Redesigning a minibinder for an archaeal nucleotidyl transferase domain protein

The starting design is a helical minibinder of 70 residues that rests mainly its first and fourth helices against the target, a polymerase nucleotidyl transferase domain-containing protein from Archaea.

Target sequence: MKPAKTLYPNQEEIHKRILSFIETQLVPEVSEAYLTGSVVRREFGRYVEEYHGHNGSDIDLVVMINKEYIPKAWKNLNTEKTWFDLYSGGKIEIEGIYHQLDLLVVKEGMESFAVQRMNDLGWIVEKVR

Starting design: SYEERVRAIADAIEGAEDSEYIYSEAKKQLQDLVNDPEGRAVIREVFREEDSPKVMLAYEVFLMLLEEMQ

Modelled complex:
Amino acid sequence: MKPAKTLYPNQEEIHKRILSFIETQLVPEVSEAYLTGSVVRREFGRYVEEYHGHNGSDIDLVVMINKEYIPKAWKNLNTEKTWFDLYSGGKIEIEGIYHQLDLLVVKEGMESFAVQRMNDLGWIVEKVR
Amino acid sequence: SYEERVRAIADAIEGAEDSEYIYSEAKKQLQDLVNDPEGRAVIREVFREEDSPKVMLAYEVFLMLLEEMQ
Repeated sequence: MKPAKTLYPNQEEIHKRILSFIETQLVPEVSEAYLTGSVVRREFGRYVEEYHGHNGSDIDLVVMINKEYIPKAWKNLNTEKTWFDLYSGGKIEIEGIYHQLDLLVVKEGMESFAVQRMNDLGWIVEKVR
Repeated sequence: SYEERVRAIADAIEGAEDSEYIYSEAKKQLQDLVNDPEGRAVIREVFREEDSPKVMLAYEVFLMLLEEMQ
């Protein structure tokens, strides 16, 4: 069962820190990137107890990049059945706990589909590239 | 309840480390629910609340199952 989450009180400051962190994670070859999830909903926080190895909200980023330029530091989780491949990036420490960067790397040729799908699903997104 | 079942499915998916396991588990667990309008509505509501890419993968499996019903 997913534990309760305590939201950070200053979501705007957290958002600015996350944007700066994202810039350290991206390479110039990323042509577009869309931030989504609890960061953009102002619901970023920490769990009252660990949940499947996570101590709080993840940073969810949809990324458009040609596969030959994908950084080796990004760990691939092999998502053959959808419009993105899931990778994990680095972590940012906020208030003494680490928050994971999740990268939804759009499969080559599915860029327009991805944008339409995010819209159709009602995702709140912030274009950061 | 459908809500309890769907939240349990999301929890199991969140614990998975491998995308092939996420796909097969989502397909297995969602298949019974997709035929019931109440089940579909609860899936949409609960999975919309999640900011987990693993749950987002499971939602794509749900959409695939809906298409197969056609």

All structures and outcomes here come from computational assessment of the interface, not from experiments.

On binder helix 1, Asp11 and Glu14 meet the target's loop residues Tyr51 and His52. On helix 4, Pro53 lies across the target's strands, Met56 touches target Trp123, and Glu60 bonds to target Trp83 and Arg117. Helix 2 runs beside the target loop from Leu77 to Lys81.

1. What does G15Y do in helix 1? The mutant ranks far lower than the starting design. Binder Gly15 only grazes target His52, and with tyrosine there the binder cannot be placed reliably. A large ring probably has no room so near this loop.

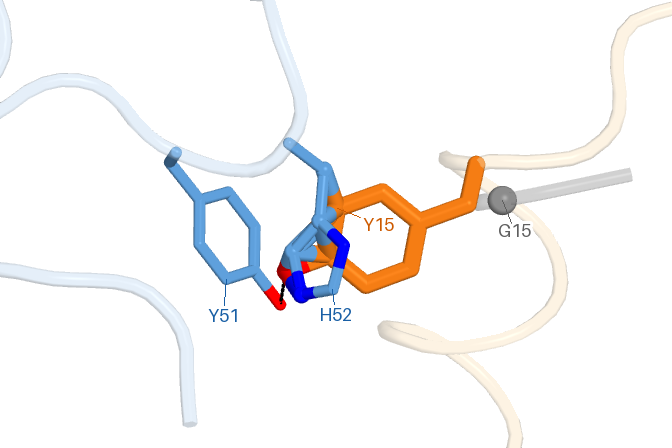
G15Y beside target Tyr51 and His52, with the old side chain in gray, the new one in orange and target residues in blue. These views use one predicted model apiece and draw its polar contacts as dashes; the description keeps to bonds found in a majority of the models.

2. How does E60Y fare in helix 4? It also ranks far lower. Binder Glu60 touches target Thr82, hydrogen-bonds to Trp83 and forms a salt bridge with Arg117, whereas the mutant has no dependable pose. Neutral, bulky tyrosine presumably cannot replace a carboxylate serving both polar partners.

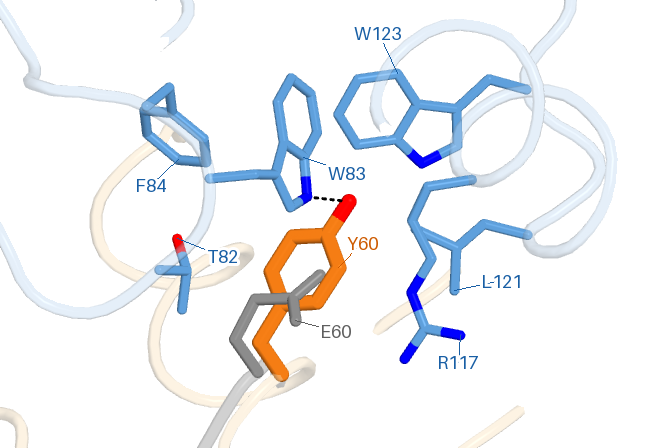
E60Y with target Thr82, Trp83 and Arg117.

3. What about S19G in helix 2? This mutant ranks higher and becomes the best design so far. Serine hydrogen-bonds to the backbone of target Leu77 and Asn78 and touches Thr79, while glycine bonds to Leu77 backbone to backbone. Removing the side chain may let the main chains meet more comfortably.

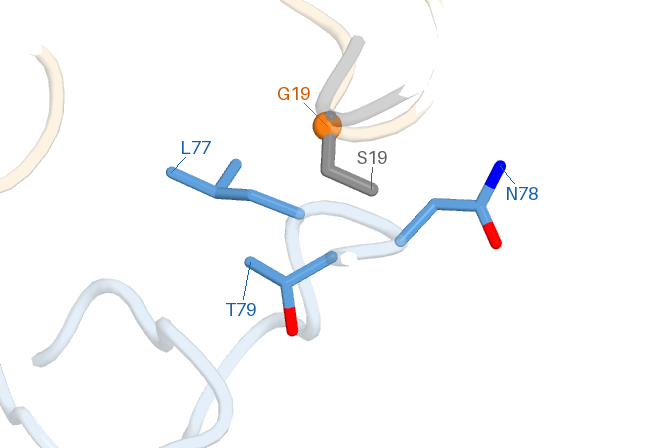
S19G with target Leu77, Asn78 and Thr79.

4. What follows when E50R reverses a charge in the loop before helix 4? The design ranks higher, and the substitution is kept. A salt bridge with target Lys2 gives way to a contact between like charges, which hardly explains the gain. The benefit may lie elsewhere: binder Glu14 now pairs with that lysine, and binder Asp51 escapes the negative charge of target Asp60, though it loses its hydrogen bonds to target Ser38.

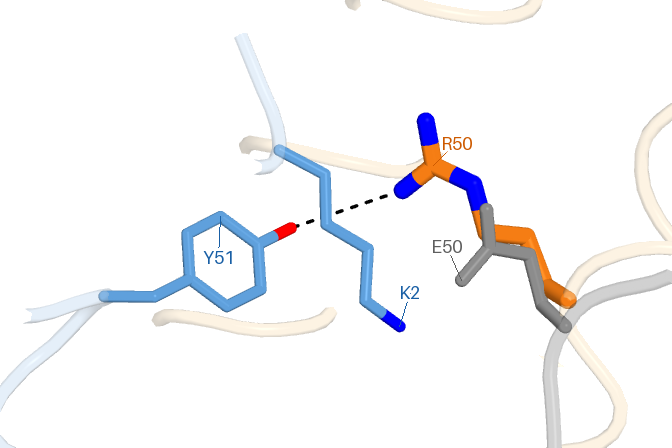
E50R with target Lys2 and Tyr51.

5. Does K54R in helix 4 matter? The ranking is about the same, so lysine stays. Both side chains skim target Leu77 and Leu86, and arginine adds only a faint contact with Asp102, apparently too little to count.

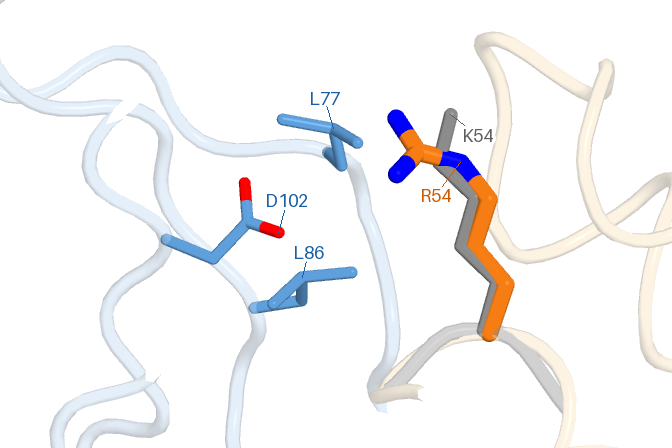
K54R with target Leu77, Leu86 and Asp102.

6. How does helix 1 take G15T? The mutant ranks far lower. Glycine's light touch on target His52 gives way to a complex that cannot be modelled with confidence. Threonine is much smaller than tyrosine, so even modest bulk seems unwelcome here.

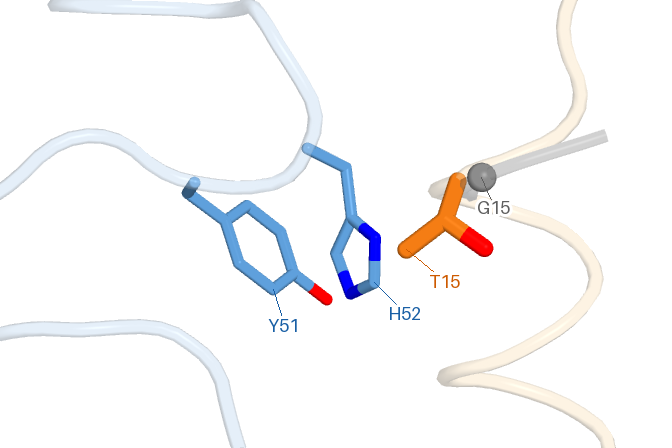
G15T with target Tyr51 and His52.

7. What comes of G15A+P53K+L63E, across helices 1 and 4? The combination ranks far lower, with no trustworthy placement. Binder Pro53 normally rests on target Asp60, Leu86, Asp102 and Leu104, while binder Gly15 and Leu63 brush target His52 and Arg117 respectively. Crowding at position 15 or a charge against the leucines could be responsible, but the effects cannot be separated.

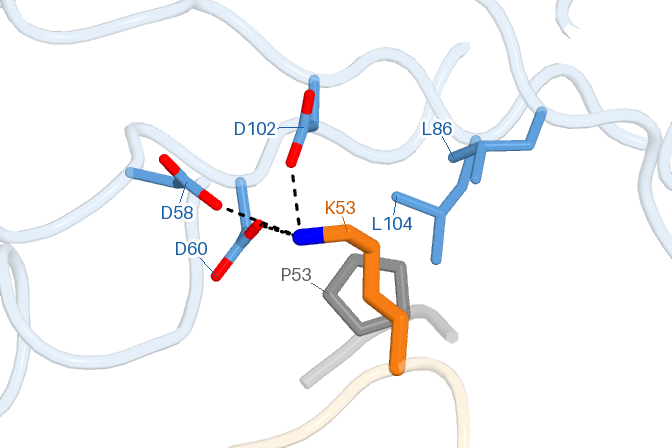
P53K with target Asp60, Leu86, Asp102 and Leu104.

8. Where does E14W in helix 1 land? It ranks lower than the best design so far. Tryptophan lies against target Lys2, Tyr51 and His52 but gives up glutamate's salt bridge to Lys2 and hydrogen bond to Tyr51. The added surface apparently does not repay those losses.

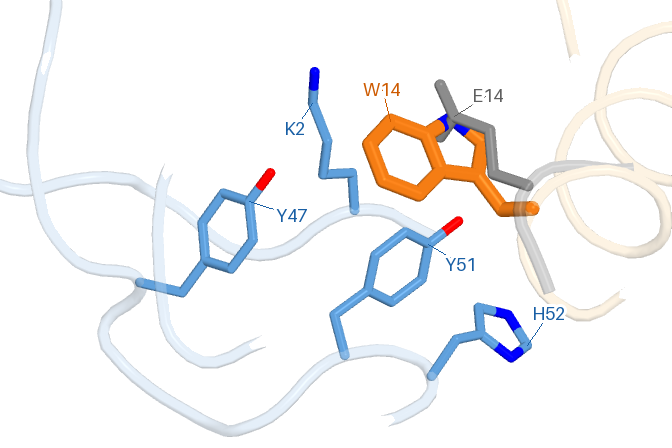
E14W with target Lys2, Tyr51 and His52.

9. And E14H, a smaller ring at the same position? This one ranks far lower. Histidine touches target Tyr51 and His52, again without the salt bridge or hydrogen bond. Both rings also cost binder Leu57 its contact with target Phe84, suggesting that glutamate helps seat the whole binder.

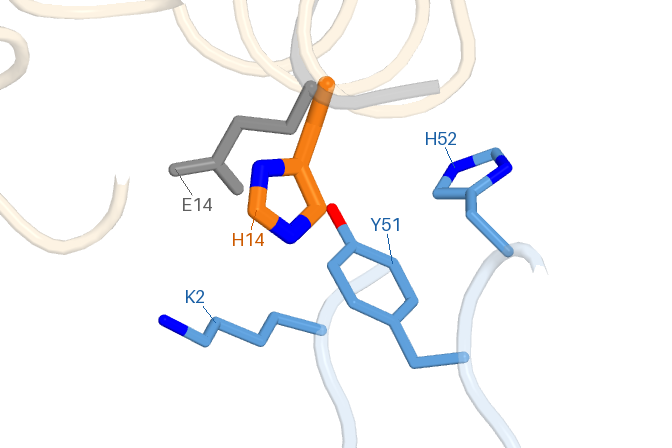
E14H with target Lys2, Tyr51 and His52.

10. What is the effect of E17Y+L57F, in the first loop and helix 4? The rank hardly moves, and neither is kept. Tyrosine, like glutamate, only grazes target Leu77. Phenylalanine retains leucine's contacts with target Thr79 and Thr82 and swaps Phe84 for Lys81, possibly an even trade.

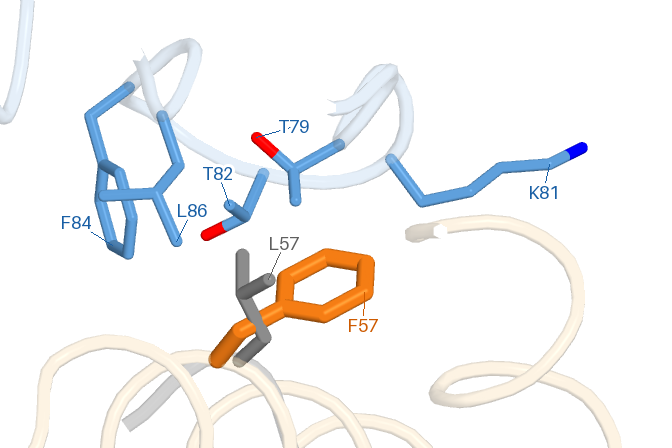
L57F with target Thr79, Lys81, Thr82 and Phe84.

11. How does D11Q+E20D+L63R fare, spread over helices 1, 2 and 4? It ranks far lower and yields no reliable complex. Beforehand, binder Asp11 hydrogen-bonds to target Tyr51 and His52, and binder Glu20 shares a backbone hydrogen bond with target Asn78. Disturbing these could hurt, as could a positive charge at position 63 near target Arg117, but no cause is isolated.

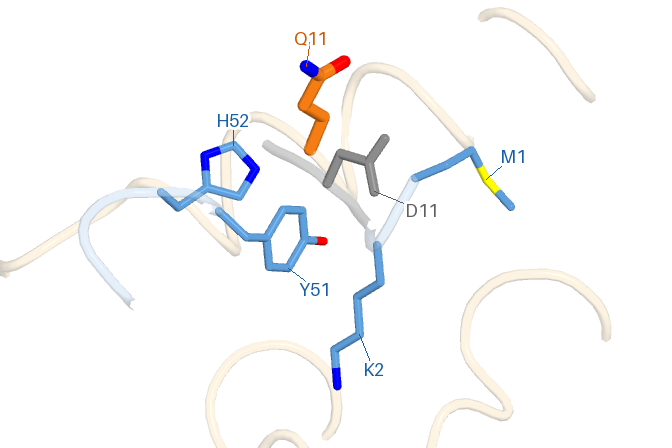
D11Q with target Met1, Lys2, Tyr51 and His52.

12. What does A8E+A10L+A12E do in helix 1? The mutant ranks higher, and all three carry forward. None of the new side chains touches the target steadily, and of the alanines only Ala10 brushes it, at target Tyr51, so direct contacts do not explain the result. A shift in seating might: binder Asp11 gains a hydrogen bond to the backbone of target Lys2, and binder Arg48 reaches target Asp120 and Leu121.

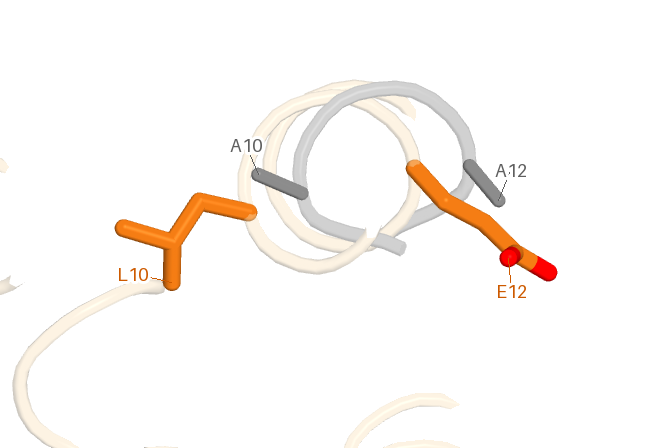
A10L and A12E, with no target residue near enough to draw.

13. Does G19A change things in helix 2? The ranking is essentially level, and glycine remains. Alanine keeps the backbone hydrogen bond to target Leu77 and also leans on that residue. The earlier gain over serine may therefore reflect this bond more than a need for glycine itself.

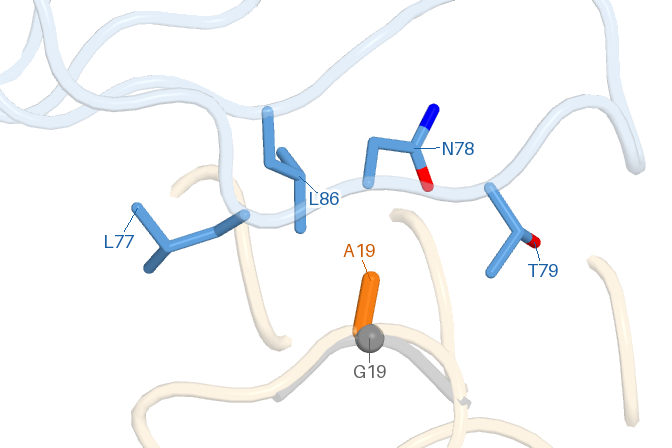
G19A with target Leu77, Asn78 and Thr79.

14. What happens with E12P+Y23P, in helices 1 and 2? The pair ranks far lower, leaving the binder's placement uncertain. Binder Glu12 has no lasting target contact, while Tyr23 lies against target Lys81. Proline lacks the backbone hydrogen that a helix needs, so damage to the fold is plausible from either substitution.

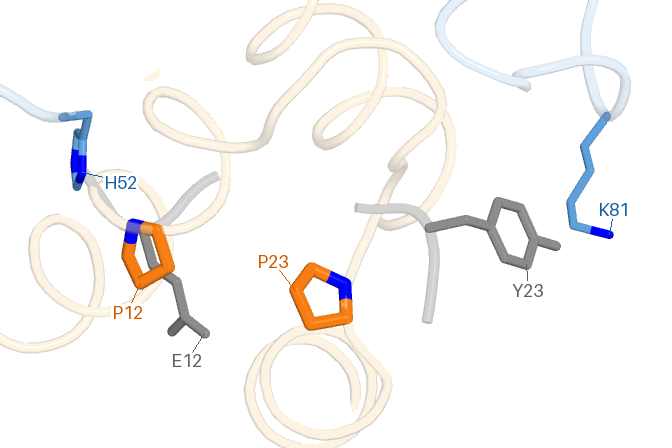
E12P+Y23P laid onto the earlier design's pose, with target His52 and Lys81.

15. How does K54R behave now that helix 1 has changed? Again it ranks about the same and is not kept. Where lysine skims target Leu77 and Leu86, arginine forms a salt bridge with Asp102. However, helix 1 loses hydrogen bonds to target Tyr51 and His52, which may cancel the benefit.

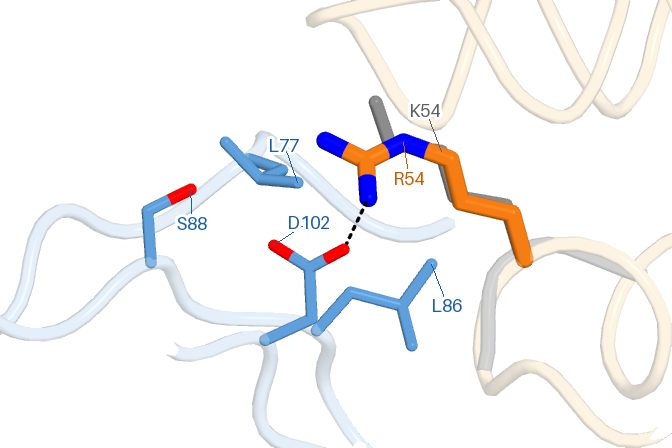
K54R with target Leu77, Leu86, Ser88 and Asp102.

16. What about E17D+M56Y+E60M, in the first loop and helix 4? This mutant ranks far lower and cannot be positioned with confidence. Binder Glu17 makes only faint contacts, but Met56 nestles among target Trp83, Phe84, Leu104, Arg117, Met118, Leu121 and Trp123. Rigid tyrosine may not fit there, and methionine at 60, like tyrosine earlier, cannot form the salt bridge to target Arg117. The share of each is unknown.

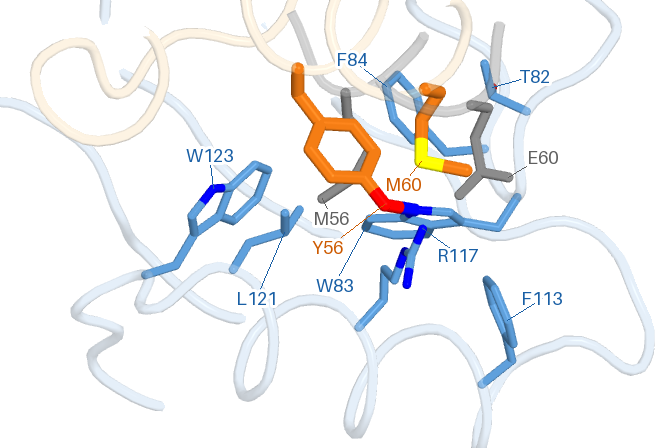
M56Y and E60M with target Trp83, Phe84, Arg117, Leu121 and Trp123.

17. Where does E20K+P53V, in helices 2 and 4, leave the design? It ranks higher, and both are kept. Lysine rests against target Asn78, giving up glutamate's backbone bond there and its salt bridge to Lys81. Valine covers much the same strand surface as proline and adds a backbone hydrogen bond to target Asp60, plausibly through the amide hydrogen that proline lacks. This may help, although neither substitution is tested alone.

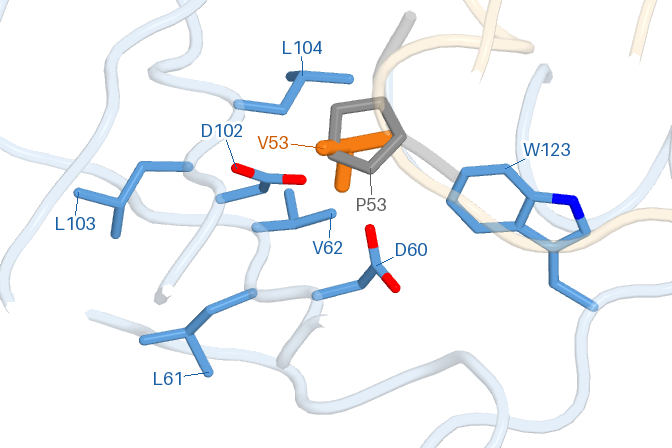
P53V with target Asp60, Asp102 and Leu104.

18. What does L63F do in helix 4? The rank is about unchanged, so leucine stays. Either side chain lies against target Arg117, and a new hydrogen bond from binder Tyr59 to target Asp120 brings no evident advantage.

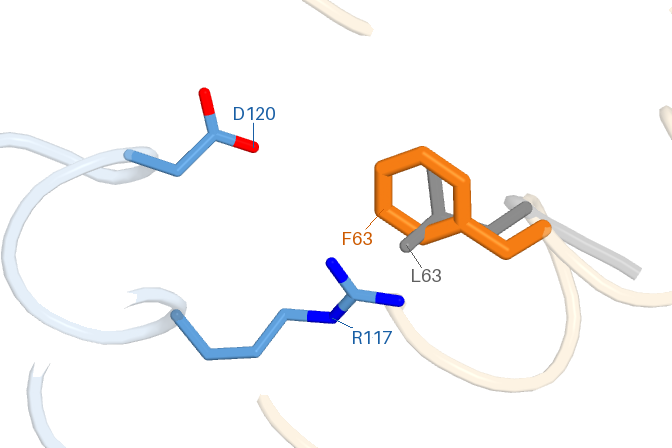
L63F with target Arg117 and Asp120.

The best design overall is mutant 17, which carries A8E+A10L+A12E+S19G+E20K+E50R+P53V. It ranks far higher than the start, and its interface is predicted with confidence.

Final design: SYEERVREILDEIEGAEDGKYIYSEAKKQLQDLVNDPEGRAVIREVFRERDSVKVMLAYEVFLMLLEEMQ

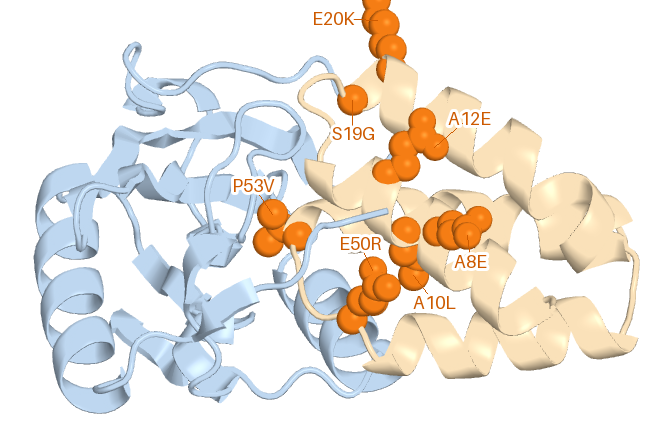
The final complex, with the target in pale blue, the binder in pale orange and side chains that differ from the start as orange spheres.

What, then, does this target want from a binder? The predictions favor an interface built on helix 4, with flexible, nonpolar Met56 in the largely hydrophobic pocket and Leu57 beside it. They favor a carboxylate at binder position 60, facing target Trp83 and Arg117. Against the strands they favor compact Val53 with its backbone bonded to target Asp60, at least in company with binder Lys20.

Elsewhere, the favored designs keep acidic Asp11 and Glu14 near target Lys2, glycine at position 15, and glycine or alanine at 19 for the backbone bond to target Leu77. Arginine at binder position 54 and phenylalanine at 63 are tolerated without gain. The predictions argue against added bulk at 15, aromatic rings at 14, loss of the acid at 60 and, less certainly, prolines within helices 1 and 2.